# Substitutions in a minibinder against a bacterial nucleotidyl transferase domain protein

The target is a bacterial polymerase nucleotidyl transferase domain-containing protein, possibly represented here by a single domain. Its binding site is a largely helical surface with adjoining strand and loop residues.

Target sequence: MMLREQQKVNLKIILTERLKISYSEIAEFCQRWNITELALFGSVLREDFHPNSDIDILVVYDSSCQLTLSKLLDMQEELEIKFGRAVDLVEKAMIKNPYRLANILNTYQVIYAKQ

Starting binder, 71 residues: GIVRVDFEFEGERYTSVMSLNILRYSFLRNLGKILVIAGSGEILTAKEVTKDPRMRKAFLDAAQRVLEENQ

The site combines hydrophobic target residues (Leu69, Leu72, Leu73, Leu89, Met94) with polar (Thr68, Ser70, Gln76), acidic (Asp74, Glu77, Asp88) and basic ones (Lys96, Arg100). All structures and binding effects described here are computed, not measured. Each design is compared with its parent, the best design up to that point. Residues belong to the binder unless assigned to the target.

## R24V + F27V

R24V + F27V comes out far behind the parent in the prediction. In the parent's first helix, Phe27 rests against target Leu69, while Arg24 only grazes target Met94. The variant cannot be placed reliably on the target. Valine may be too short to replace the aromatic ring, and two β-branched residues could also weaken the helix.

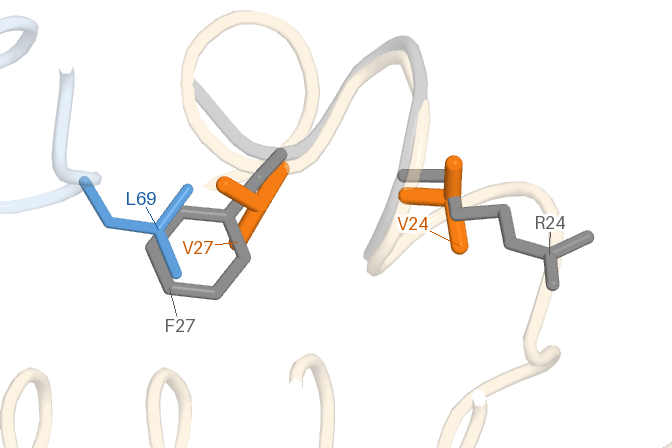
R24V and F27V near target Leu69, with old side chains in gray, new ones in orange and target residues in blue. Only one of the repeated predictions is pictured each time, with dashes for its possible hydrogen bonds; a bond that most other predictions lack is treated as absent in the text.

## R56N + L60P + A63T

The predicted effect of R56N + L60P + A63T is strongly negative, and the binding geometry becomes uncertain. In the parent's third helix, Arg56 lies against target Leu73 and forms salt bridges with target Asp74 and Glu77. Leu60 meets target Ser70, and Ala63 brushes target Leu69. Asparagine removes the complementary charge and proline tends to break helices, so either could account for the loss.

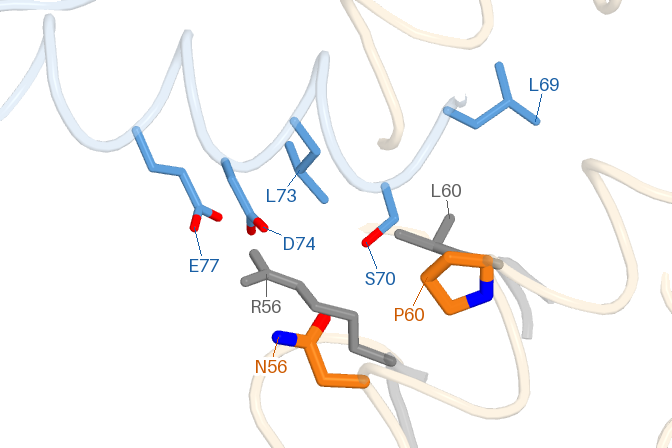
R56N and L60P, overlaid on the parent's pose, with target Leu69, Ser70, Leu73, Asp74 and Glu77.

## R24A + S26D

R24A + S26D scores above the parent and is carried forward. Both sites lie in helix 1. Ala24 grazes target Met94 as arginine did, and neither serine nor aspartate at position 26 holds a lasting target contact. The contacts do not explain the gain.

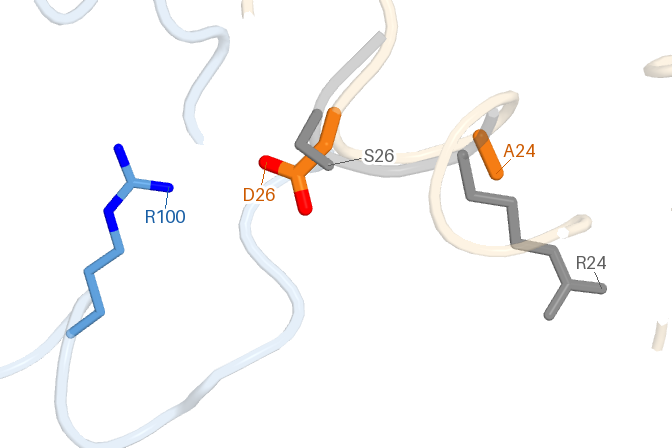
R24A and S26D, shown with target Arg100.

## F27I + R29N

F27I + R29N is predicted to diminish binding sharply, leaving no dependable model of the complex. In the parent, Arg29 of helix 1 lies against target Asp88 but also near the like-charged target Arg100. Any relief of that repulsion is apparently outweighed, perhaps by losing the former contact or by removing the Phe27 ring from target Leu69.

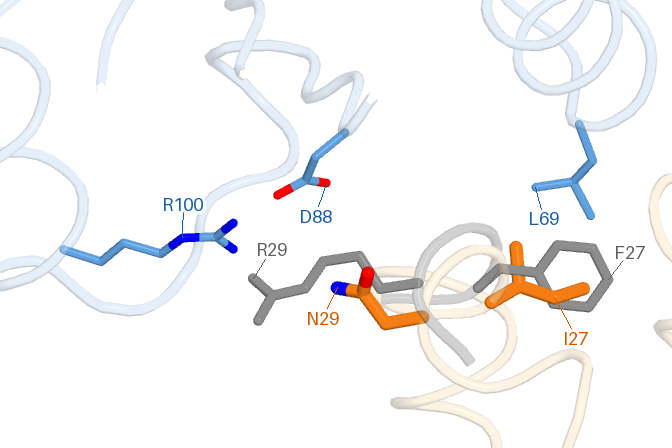
R29N and F27I with target Leu69, Asp88 and Arg100.

## F27W + Q64L

With F27W + Q64L, the design scores far below the parent and its placement is unresolved. Gln64, in helix 3, contacts target Thr68 and hydrogen-bonds to the backbone of target Leu69. A leucine side chain cannot make that bond, and tryptophan may be too bulky where Phe27 meets the same target residue.

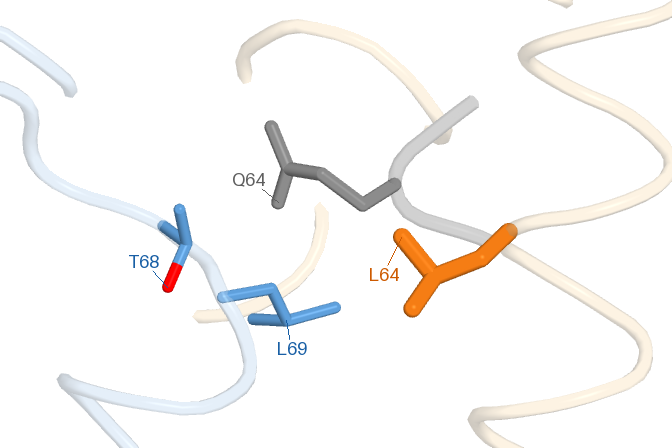
Q64L with target Thr68 and Leu69.

## A63I + E68K

A63I + E68K has a large negative predicted effect. In the parent's third helix, Ala63 lightly touches target Leu69 and Glu68 hydrogen-bonds to target Gln66. No trustworthy bound arrangement emerges for the variant. Isoleucine may crowd a space suited to alanine, although the charge reversal could also contribute.

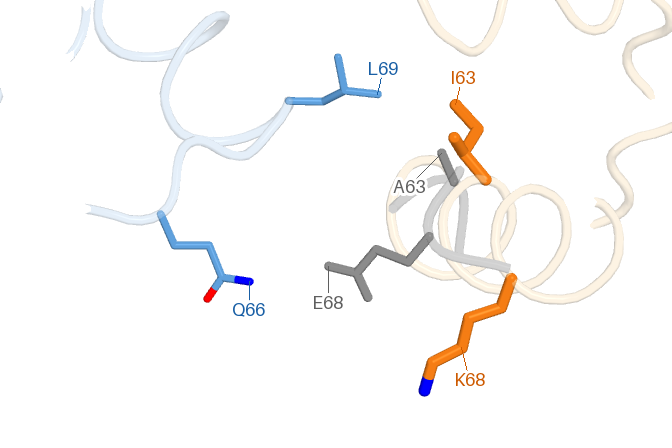
A63I and E68K with target Gln66 and Leu69.

## Y25I + L31R

The prediction puts Y25I + L31R far behind, without a well-defined binding mode. In helix 1 of the parent, Tyr25 lies across target Met94 and Lys96, and Leu31 meets target Leu73. Isoleucine lacks the broad aromatic face, while arginine brings charge to a nonpolar contact, so both plausibly impair packing.

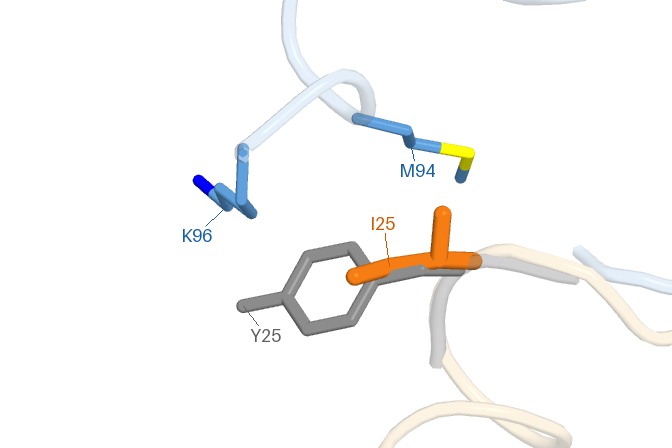
Y25I with target Met94 and Lys96.

## G1M + N21S + L35Q

G1M + N21S + L35Q is predicted to boost binding, and this design becomes the parent. Asn21 in helix 1 rests against target Lys96, which the shorter serine only just reaches in this model. Position 1, in a loop, and position 35, in strand 3, have no persistent target contact before or after. The source of the improvement is not evident from these contacts.

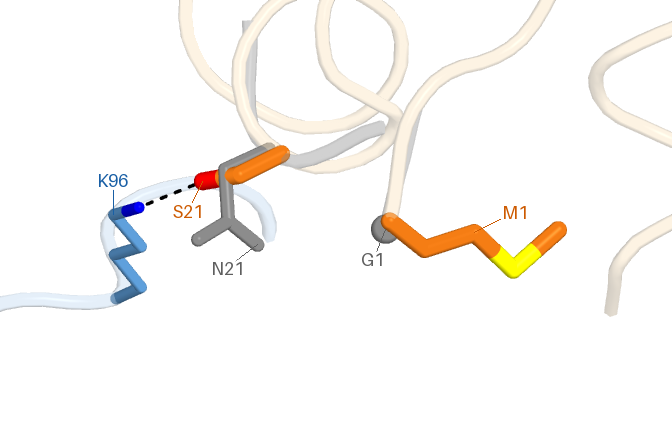
N21S and G1M, shown with target Lys96.

## F27I + L60I + E68L

F27I + L60I + E68L scores far below the new parent and yields no reliable complex. The original side chains contact target Leu69, Ser70 and Gln66, respectively. Both isoleucines preserve hydrophobicity but change shape, and Leu68 cannot form a side-chain hydrogen bond. Loss of the Phe27 ring is again a possible cause.

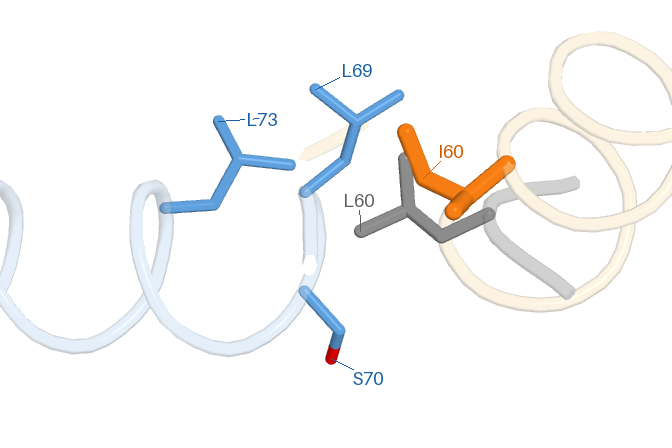
L60I with target Leu69, Ser70 and Leu73.

## L31I + L67F

For L31I + L67F, the predicted effect is strongly negative. Ile31 retains the contact that leucine makes with target Leu73, but Phe67 in helix 3 loses the one Leu67 makes with target Leu69. This suggests that the rigid ring fits poorly there, though the two substitutions are not tested separately.

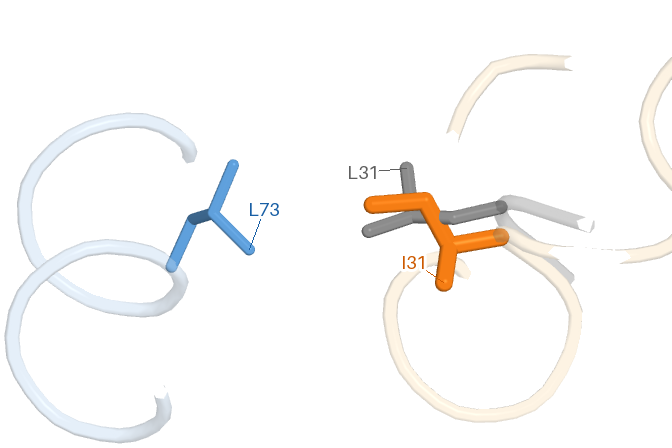
L31I with target Leu73.

## L28M + L31F

L28M + L31F comes out behind in the prediction. Met28 in helix 1 touches target Leu72, Leu73 and Gln76, as Leu28 does, and Phe31 still meets target Leu73. The unchanged partners offer no direct explanation, but the leucines may match the surface more closely.

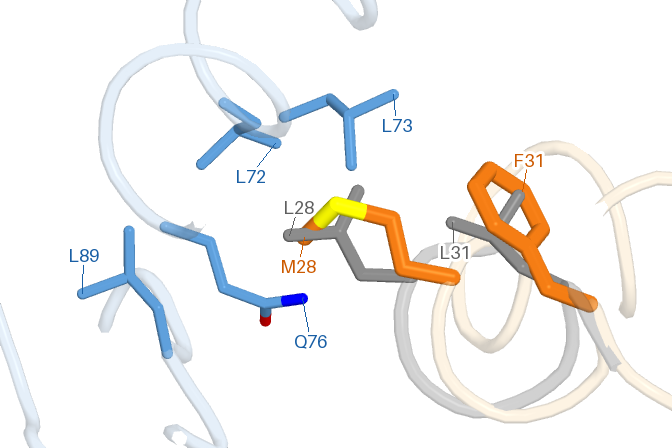
L28M and L31F with target Leu72, Leu73, Gln76 and Leu89.

## L23Q + Q64R

L23Q + Q64R is predicted to diminish binding greatly, and the binder's position becomes uncertain. Leu23 in helix 1 only skims target Leu69, so a polar replacement might act through the binder's own fold. Arginine can donate hydrogen bonds, but may be too long to reproduce the one from Gln64 to the backbone of target Leu69.

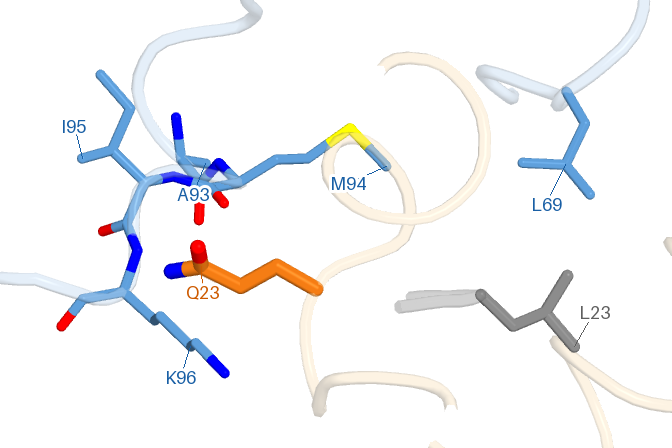
L23Q, overlaid on the parent's pose, with target Leu69, Ala93, Met94, Ile95 and Lys96.

## F27Y + L28V

The F27Y + L28V design scores far below the parent. Tyr27 stays against target Leu69 and adds a hydrogen bond to its backbone, and Leu60 gains a contact with the same residue. Val28, however, keeps only target Leu72, losing target Leu73 and Gln76. The lost packing may outweigh these additions, or burying the tyrosine hydroxyl may carry its own cost.

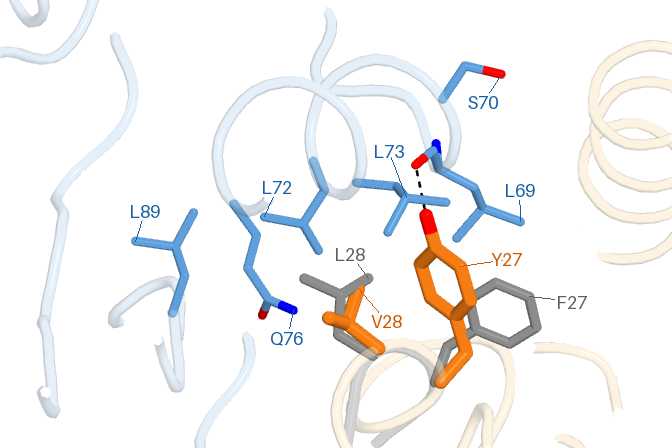
L28V and F27Y with target Leu69, Ser70, Leu72, Leu73, Gln76 and Leu89.

## E68D + E69A

E68D + E69A comes out ahead in the prediction and is retained. In helix 3, the shorter Asp68 gives up the hydrogen bond to target Gln66, while position 69 has no lasting target contact in either form. That bond therefore appears dispensable, but the contacts leave the gain unexplained.

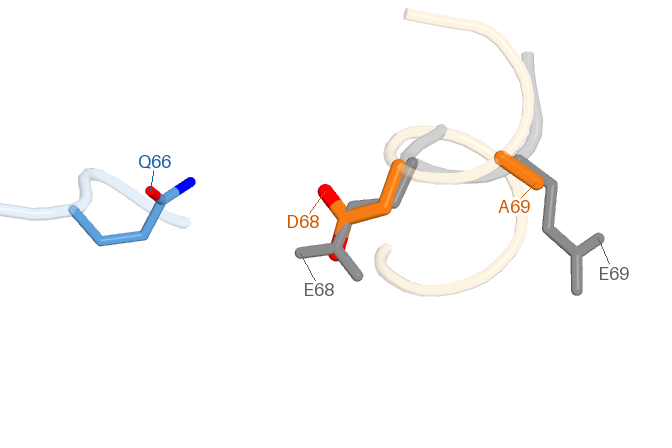
E68D and E69A with target Gln66.

## E8V + A24R

E8V + A24R scores about level with the parent, which is kept. Position 8, in strand 1, engages the target with neither side chain, and the restored Arg24 brushes target Met94 as alanine does. This hints that S26D supplied the earlier gain from R24A + S26D, although E8V could mask an effect of the reversion.

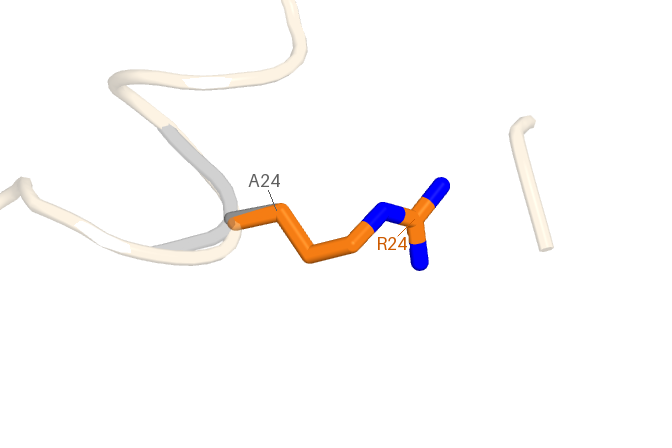
A24R, with no target residue close enough to be drawn.

## F27E + T50V

The predicted effect of F27E + T50V is large and negative, with no credible bound structure. In the parent, Phe27 contacts target Leu69 and Thr50, in helix 2, contacts target Leu73. Valine resembles threonine in size, so a carboxylate beside target Leu69 seems the likelier problem.

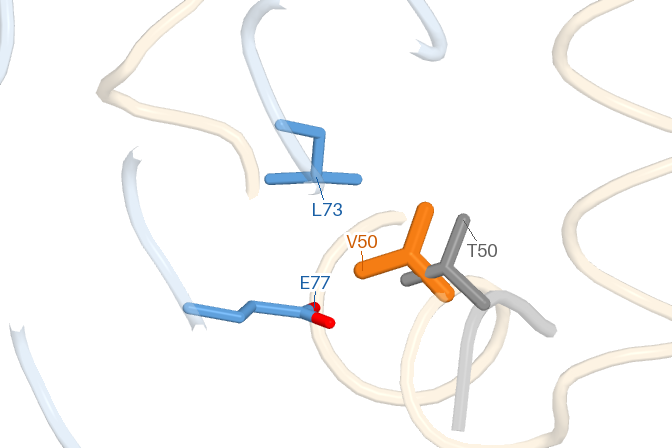
T50V with target Leu73 and Glu77.

## Final design and interface preferences

The best design combines G1M + N21S + R24A + S26D + L35Q + E68D + E69A. It scores far above the starting binder and has a confidently predicted interface, in which Ser21 hydrogen-bonds to target Lys96.

Final sequence: MIVRVDFEFEGERYTSVMSLSILAYDFLRNLGKIQVIAGSGEILTAKEVTKDPRMRKAFLDAAQRVLDANQ

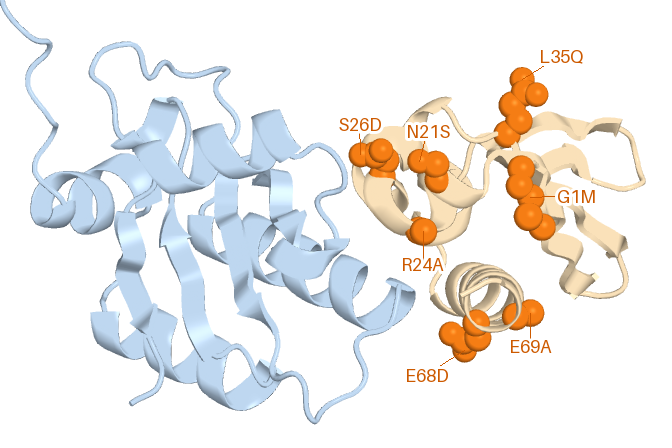
The final complex, with the target in pale blue, the binder in pale orange and side chains that differ from the start as orange spheres.

The predicted gains come from peripheral positions, while the central contacts stay as they began. Because every design changes several residues, preferences at individual positions remain inferences.

The predictions favor closely fitted hydrophobic side chains over the target's leucine patch: Phe27 and Leu67 against target Leu69, and Leu28 across target Leu72, Leu73 and Gln76. Around these, they favor keeping aromatic Tyr25 on target Met94 and Lys96, Thr50 on target Leu73, Leu60 on target Ser70, and leucine at position 31. The preferred polar anchors are a positive Arg56 for target Asp74 and Glu77, and the Gln64 amide for the backbone of target Leu69.

They disfavor designs that replace Phe27 or Gln64, shorten Leu28, enlarge Ala63 or Leu67, bring charge to positions 27 or 31, or remove the Arg56 salt bridges while putting proline into helix 3.